# Engineering a nanobody against a four helix bundle protein

The target was a four helix bundle protein from unclassified Elusimicrobiota.

Target sequence: METIKELHIFRESENISDSIWKDVLNWDLFCRDTIGKELVNSIDSVNASIAESHSHRSRHGRMHYLYTARGLLFKTLVLVEKASRRELSLVPEVRSAVERLLPHINEYIAQAERAPD

Starting nanobody, numbered sequentially along the chain: QVQLQESGGGLVQPGGSLRLSCAASGSTFIINRMGWYRQAPGKQRELVAAIFNNGHTDYADSVKGRFTISRDNAKNTVYLQMNSLKPEDTAVYYCTAFIASLNKRYWGQGTQVTVSS

Folding the sequences together gives this model.
Amino acid sequence: METIKELHIFRESENISDSIWKDVLNWDLFCRDTIGKELVNSIDSVNASIAESHSHRSRHGRMHYLYTARGLLFKTLVLVEKASRRELSLVPEVRSAVERLLPHINEYIAQAERAPD
Amino acid sequence: QVQLQESGGGLVQPGGSLRLSCAASGSTFIINRMGWYRQAPGKQRELVAAIFNNGHTDYADSVKGRFTISRDNAKNTVYLQMNSLKPEDTAVYYCTAFIASLNKRYWGQGTQVTVSS
């Protein structure tokens, strides 16, 4: 539990999820119920999958949830772009933060792939 | 049906200031983005400034530092403070509003701004 709070990709995804929540609350009901719901669920699942990977002792279990988190981050990137094209408000720092998280997750995955079981 | 009412245009000397206002009426939907475009004779209409309902702004490079956009969400009204005006700012200024849940953009009739010595 203490080590998860020290993990940079966990803190980054948590901060991004909090920001997205605040932005989506400014959208009207239709947009919240469609793209807003998917965006919130997607980024929350990135954060949760990172945490779940940290709970597993086996490499197989850790890698499964890290790959899942990366896949959900790609989904989040797509949804952020759709929000932008639909002129829905997101703070500019959110797009940048989502984009920066990808190489950080990739580096963490590479480290985890190299680690002894 | 959304209607946009612009005001505040006119004739001003170089270095002077004008304040444009635009009130939107007839919508029960959130207006996600409001702003101004301008069109000079023989030129294409171009973005001047825009503001989202969460307060985030976009400016054309040519007006950064001189123009300030703001909005009053309760009145569905957007304002453009134009300082340090130049002859190159001479154009018809059109108010715009975008409602994402309808995927519709609305335009005002335009107000003339003339900067001449």
């Amino acid at each position: 539990m203490e080590t998860i709070k020290e993990l940079h990709i966990f803190r980054e995804s948590e901060n991004i999820s909090d920001s997205i929540w605040k932005d989506v609350l400014n959208w009207d009901l239709f947009c919240r119920d469609t793209i807003g719901k998917e965006l919130v669920n997607s980024i929350d699942s990135v954060n949760a999958s990172i945490a779940e990977s940290h709970s597993h002792r086996s490499r197989h279990g850790r890698m499964h949830y890290l790959y899942t988190a990366r896949g959900l981050l790609f989904k989040t990137l797509v949804l952020v772009e759709k929000a932008s094209r639909r002129e829905l408000s997101l703070v500019p720092e959110v797009r940048s933060a989502v984009e920066r998280l990808l190489p950080h997750i990739n580096e963490y995955i590479a480290q985890a792939e190299r680690a002894p079981d | 049906q959304v209607q946009l009412q612009e005001s505040g245009g006119g004739l001003v000397q170089p270095g002077g200031s004008l304040r444009l206002s635009c009130a939107a009426s007839g919508s029960t939907f959130i207006i996600n983005r409001m702003g101004w475009y301008r069109q000079a004779p023989g030129k294409q209409r171009e973005l001047v400034a825009a503001i989202f309902n969460n307060g985030h702004t976009d400016y054309a490079d040519s007006v950064k530092g001189r123009f300030t956009i703001s909005r009053d969400n309760a009145k569905n009204t957007v304002y453009l403070q134009m300082n340090s005006l130049k002859p190159e700012d001479t154009a018809v200024y059109y108010c715009t509003a975008f409602i994402a849940s309808l995927n519709k953009r609305y335009w005002g009739q335009g107000t003339q701004v003339t900067v001449s010595s």

All structures and effects on binding were computed from models of the complex, not measured.

## CDR2, CDR3 and the target's E87 to P92 stretch

Round 1 changed the binder's N to G at position 53 and F to Q at position 98. N53 had hydrogen-bonded to the target's S89 and N26 backbone, while F98 had rested against target E87. The variant was predicted to bind far more weakly than its parent, the best design so far. It had no reliable pose, perhaps because contacts in two binder loops were disturbed at once.

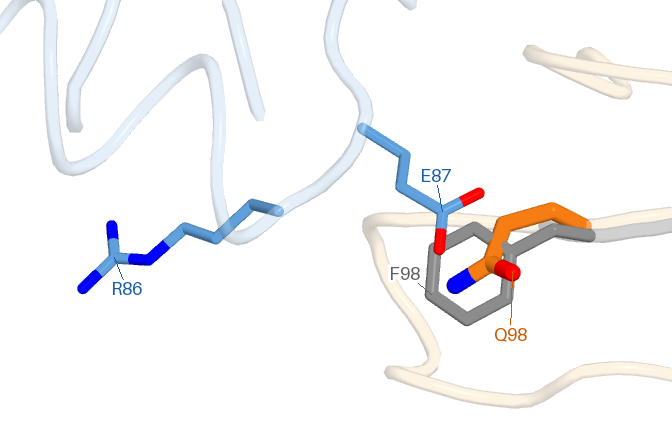
F to Q at position 98 beside target R86 and E87, with the old side chain gray, the new one orange and target residues blue. In every panel, a dashed line is a polar contact in that particular model; some don't hold up in repeat predictions, and the text doesn't count them.

Round 2 changed H to R at position 56, where the CDR2 histidine had packed against target P92. The change was computed to be strongly unfavorable. The binder could not be placed with confidence, so no contacts explained the result.

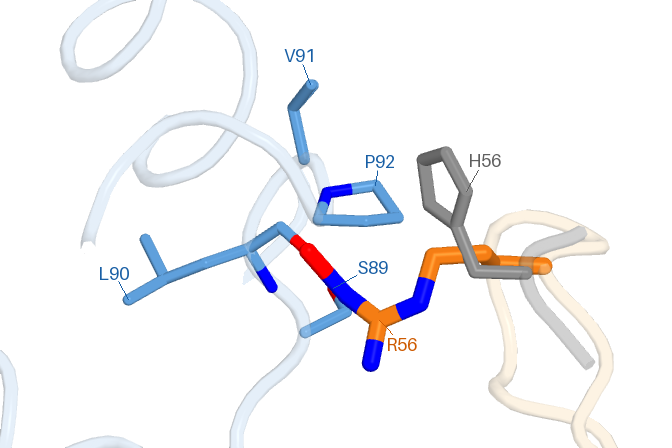
H to R at position 56, with target S89, L90, V91 and P92.

Round 3 changed N to E at position 54, a CDR2 residue that had leaned on target S89. This variant came out far behind in the prediction. Its binding geometry was uncertain, leaving it unclear why glutamate fared poorly in this parent.

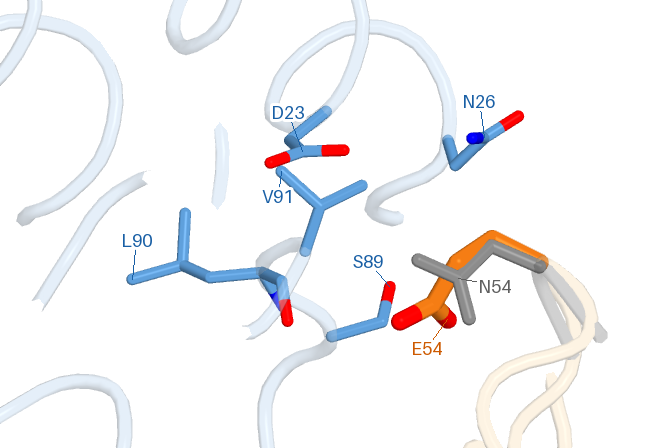
N to E at position 54, laid onto the parent's pose near target D23, N26 and S89.

Round 4 combined H to R at position 56 with F to K at position 98, replacing the rings that had met target P92 and E87. The pair was heavily disfavored by the calculation. Lysine could in principle have paired with E87, but no dependable pose emerged, and the starting design remained the parent.

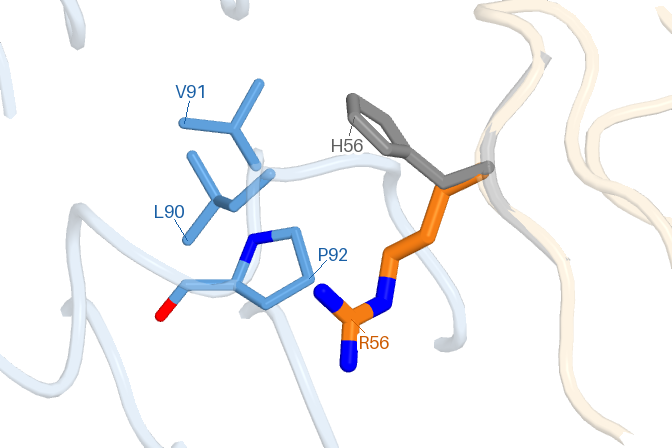
H to R at position 56, laid onto the parent's pose beside target L90, V91 and P92.

## Around the target's D28 and R86

Round 5 made four changes: I to T at position 30, H to R at position 56, D to E at position 58 and A to S at position 100. I30 in CDR1 had touched target D28, H56 had touched target P92, and A100 in CDR3 had touched target L88. D58 had no steady partner. The variant was predicted to bind more tightly and became the parent, carrying all four changes forward.

T30 still lay against D28, and E58 made no lasting contact. R56 hydrogen-bonded to the target's S89 and L90 backbone, while S100 bonded to the target's R86 backbone and packed against R86 and L88. Unchanged binder residues also shifted. N32 gained a hydrogen bond to D28, and N54 gained one to S89 along with packing against target N26. N53 lost both its hydrogen bonds, and F52 lost contact with target E87. No single change could be credited from this round, and since R56 alone had been disfavored, its effect appeared to depend on its companions.

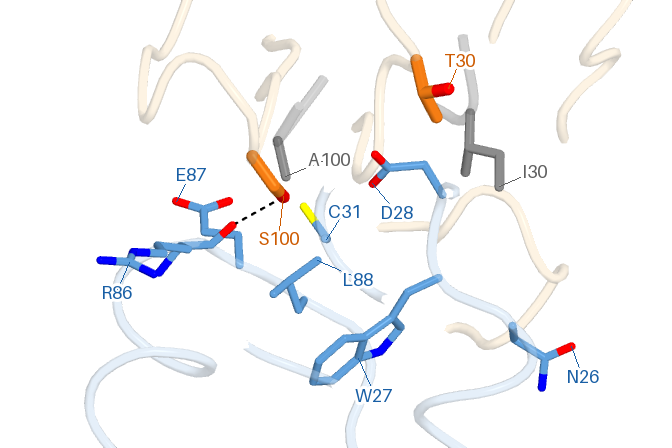
A to S at position 100 and I to T at position 30, with target D28, C31, R86 and L88.

Round 6 changed S to A at position 100, removing the hydroxyl of the serine that had bonded to the target's R86 backbone. The reversion was predicted to bind much worse. Alanine still packed against target R86 and L88, and binder F52 regained target E87, but the hydrogen bond was gone. Because only this residue differed, the comparison suggested that the bond mattered and that packing alone could not replace it. S100 was kept.

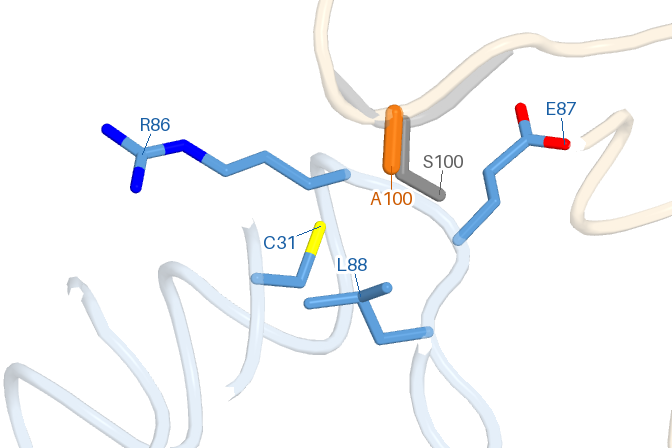
S to A at position 100, with target C31, R86, E87 and L88.

## Around the target's N26, L88 and S89

Round 7 changed F to P at position 52 and N to W at position 53. F52 had covered target L88 and S89, whereas N53 by now only grazed target N26. The calculation strongly disfavored the pair and gave no trustworthy pose. Proline may have cost aromatic packing or distorted CDR2, and tryptophan may have been too bulky, but the effects could not be separated.

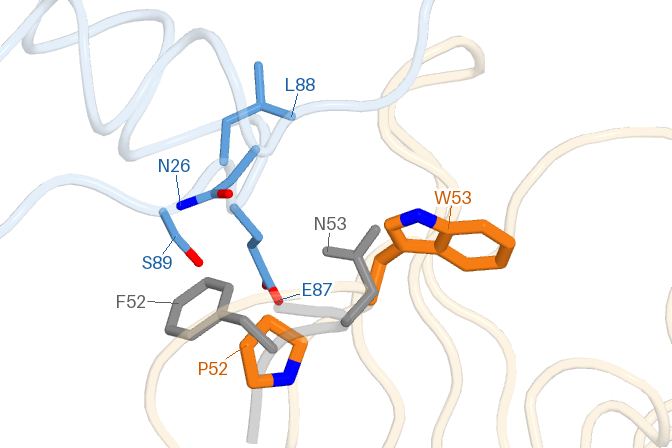
F to P at position 52 and N to W at position 53, with target N26, E87, L88 and S89.

Round 8 changed F to Y at position 52, N to R at position 54, R to S at position 56 and S to A at position 100. On the target, F52 had contacted L88 and S89, N54 had engaged N26 and S89, R56 had bonded to S89 and L90, and S100 had bonded to R86. Predicted binding was far weaker, and the complex was poorly defined. Losing S100 had been costly by itself in round 6, so little could be inferred about the other three changes.

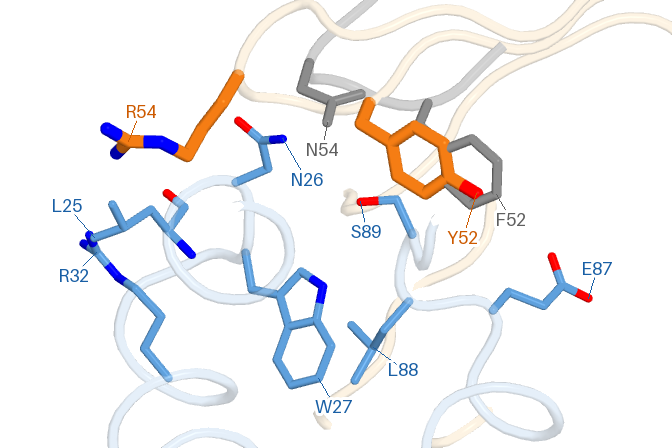
F to Y at position 52 and N to R at position 54, with target N26, E87, L88 and S89.

## The target's acidic residues and F30

Round 9 changed F to S at position 52, R to K at position 56, F to R at position 98 and R to Y at position 105. F52 and R56 had held the target's L88 to L90 segment, F98 had lain against target R86 and E87, and R105 had formed a salt bridge with E87. The set was computed to be highly unfavorable. No convincing pose was found, plausibly because two aromatic contacts and a charge pair were removed together.

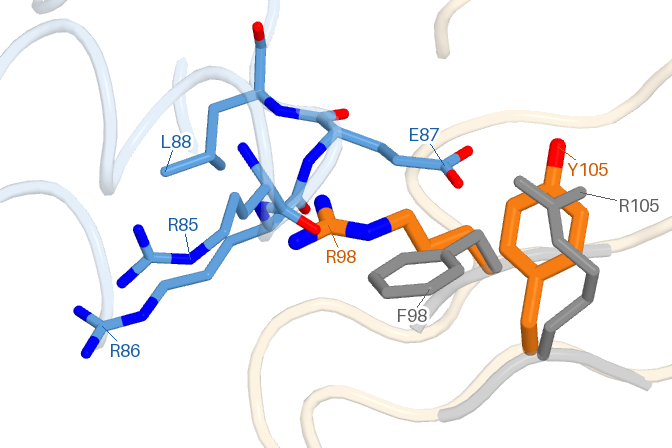
F to R at position 98 and R to Y at position 105, laid onto the parent's pose near target R85, R86, E87 and L88.

Round 10 changed N to I at position 32 and S to A at position 100. The old residues had hydrogen-bonded to target D28 and the target's R86 backbone, respectively. The variant fell far behind in the prediction and had no settled placement. Neither new side chain could form a hydrogen bond, although the loss of S100 alone might have accounted for the outcome.

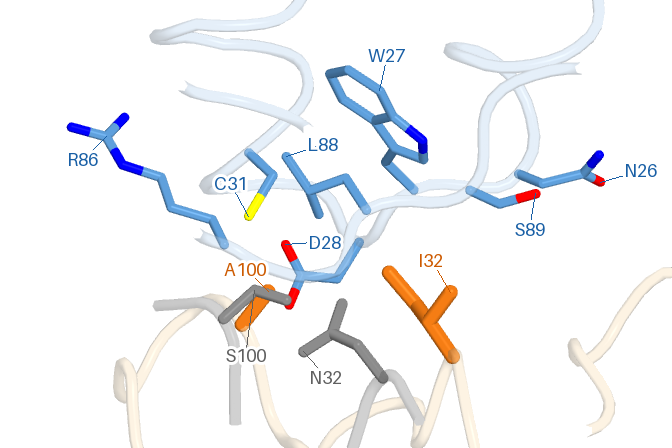
S to A at position 100 and N to I at position 32, with target N26, D28, R86 and L88.

Round 11 changed R to Y at position 33, N to L at position 53, S to L at position 101 and R to K at position 105. Both arginines had formed salt bridges with target E87, N53 had brushed target N26, and S101 had sat against target F30. The variant was predicted to bind much more weakly.

The modelled binder moved to a different pose. Y33 hydrogen-bonded to target E113 and packed against it and R114, L101 met target F74, and L53 had no steady partner. K105 paired with E113 but lay close to the like charge of R114. Disrupting the arginine pair at E87 may have released the original site, and the new contacts evidently did not compensate.

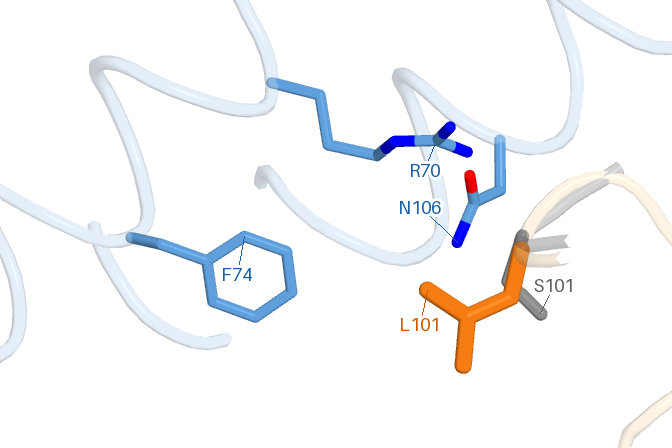
S to L at position 101, with the parent laid onto the variant's pose near target R70, F74 and N106.

Round 12 changed R to S at position 33, N to D at position 54, F to W at position 98 and S to D at position 101. Their target partners had been E87 for R33, N26 and S89 for N54, R86 and E87 for F98, and F30 for S101. The combination was sharply disfavored by the calculation, with no credible pose. One possible reason was that it removed a salt bridge while adding negative charge to a surface facing target D28 and E87. The round 5 design remained the parent.

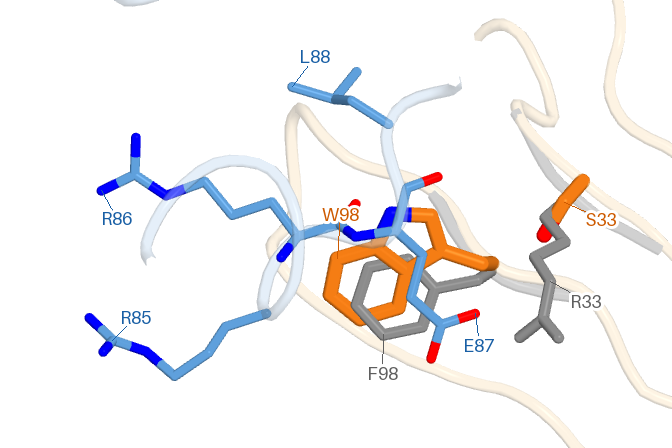
F to W at position 98 and R to S at position 33, laid onto the parent's pose beside target R85, R86, E87 and L88.

## The rim at the target's R85 and R86

Round 13 changed T to P at position 57 in CDR2 and N to I at position 103 in CDR3. T57 had made no steady contact, and N103 had only skimmed target R85 and R86. The variant came out ahead in the prediction, and both changes passed into the parent. I103 packed against R86, probably exploiting the nonpolar stem of the arginine side chain. P57 still lacked a partner but may have stiffened its loop, so neither change could take sole credit.

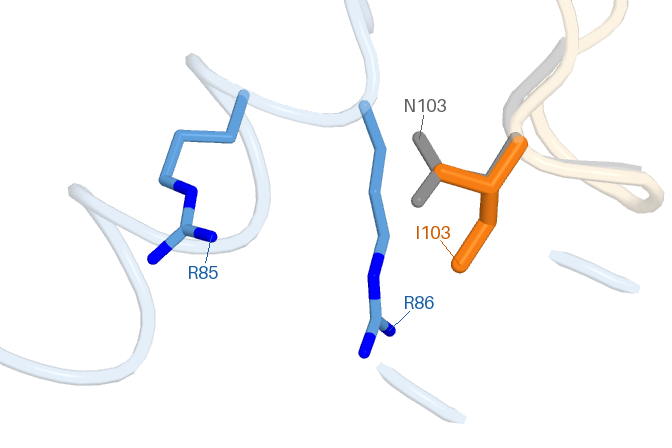
N to I at position 103, with target R85 and R86.

## CDR2 against the target's S89

Round 14 changed F to Y at position 52, whose ring had rested on target L88 and S89. The change was computed to be essentially neutral, and the parent kept F52. Tyrosine made the same contacts, suggesting that the ring did the work and the hydroxyl added little.

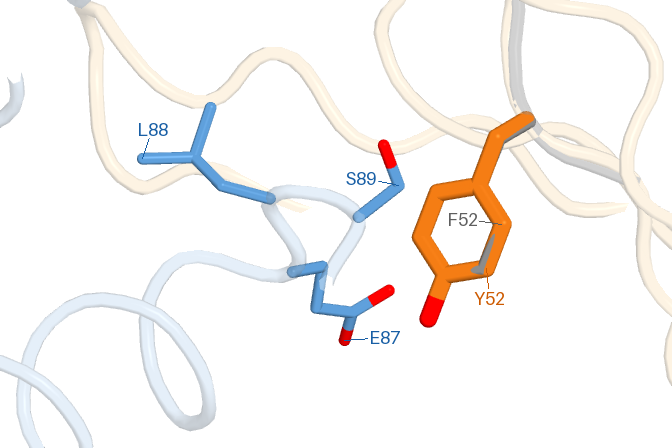
F to Y at position 52, with target E87, L88 and S89.

Round 15 changed N to E at position 54, where asparagine had packed against target N26 and hydrogen-bonded to target S89. The variant was predicted to bind better and became the parent. E54 kept the same contacts, so these did not explain the gain, though a carboxylate might accept a stronger hydrogen bond. The identical change had been strongly disfavored in round 3. The neighboring binder residue R56, acquired since then, may have helped accommodate the negative charge.

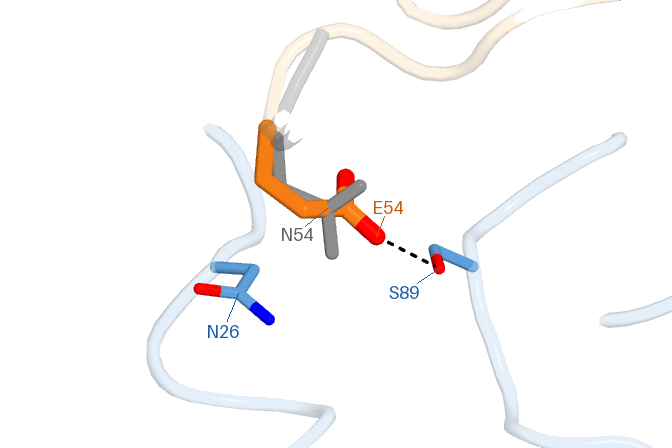
N to E at position 54, with target N26 and S89.

## CDR3 against the target's F30

Round 16 changed S to G at position 101, removing the side chain that had pressed against target F30. The change was computed to be unfavorable and was dropped. Glycine made only glancing contact with target F30 and C31, so reduced packing or a more flexible loop was the likely cause.

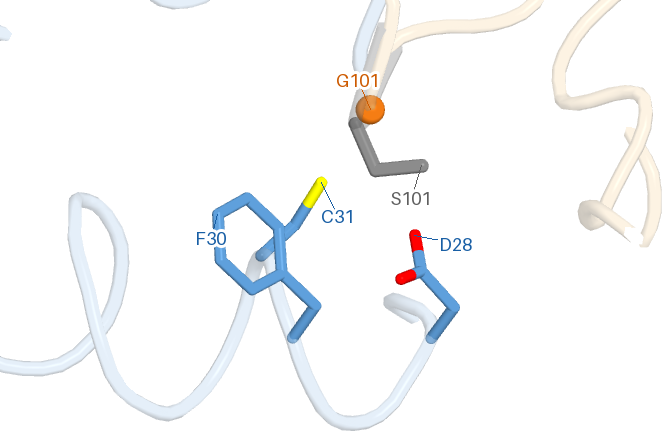
S to G at position 101, with target D28, F30 and C31.

## The whole interface

The best design came from round 15 and was predicted to bind far more tightly than the starting nanobody, with a confidently modelled interface. Its new residues were T30, E54, R56, P57, E58, S100 and I103.

Final sequence: QVQLQESGGGLVQPGGSLRLSCAASGSTFTINRMGWYRQAPGKQRELVAAIFNEGRPEYADSVKGRFTISRDNAKNTVYLQMNSLKPEDTAVYYCTAFISSLIKRYWGQGTQVTVSS

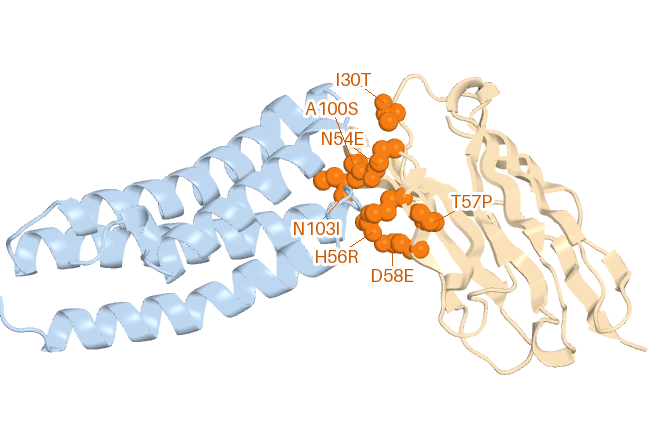
The final complex, with the target pale blue, the binder pale orange and side chains that differ from the start as orange spheres.

The predictions favored a binder that gripped the target's R86 to V91 stretch and also reached its N26, D28 and F30. The clearest preference was for serine at binder position 100, hydrogen-bonded to the R86 backbone. The favored design also had arginines at 33 and 105 paired with target E87, phenylalanine at 98 and a nonpolar residue at 103 against target R86, and an aromatic ring at 52, where F and Y served about equally, over target L88 and S89. Binder R56 and E54 both bonded to S89, but were favored only alongside other changes. At the second patch, binder T30 and N32 met D28, and serine was preferred to glycine at 101.

The predictions disfavored trimming either serine, at 100 or 101. They also disfavored every variant that replaced binder N32, R33, F98 or R105 or removed the ring at 52, although those changes were tried only in combinations and their individual costs remained unknown.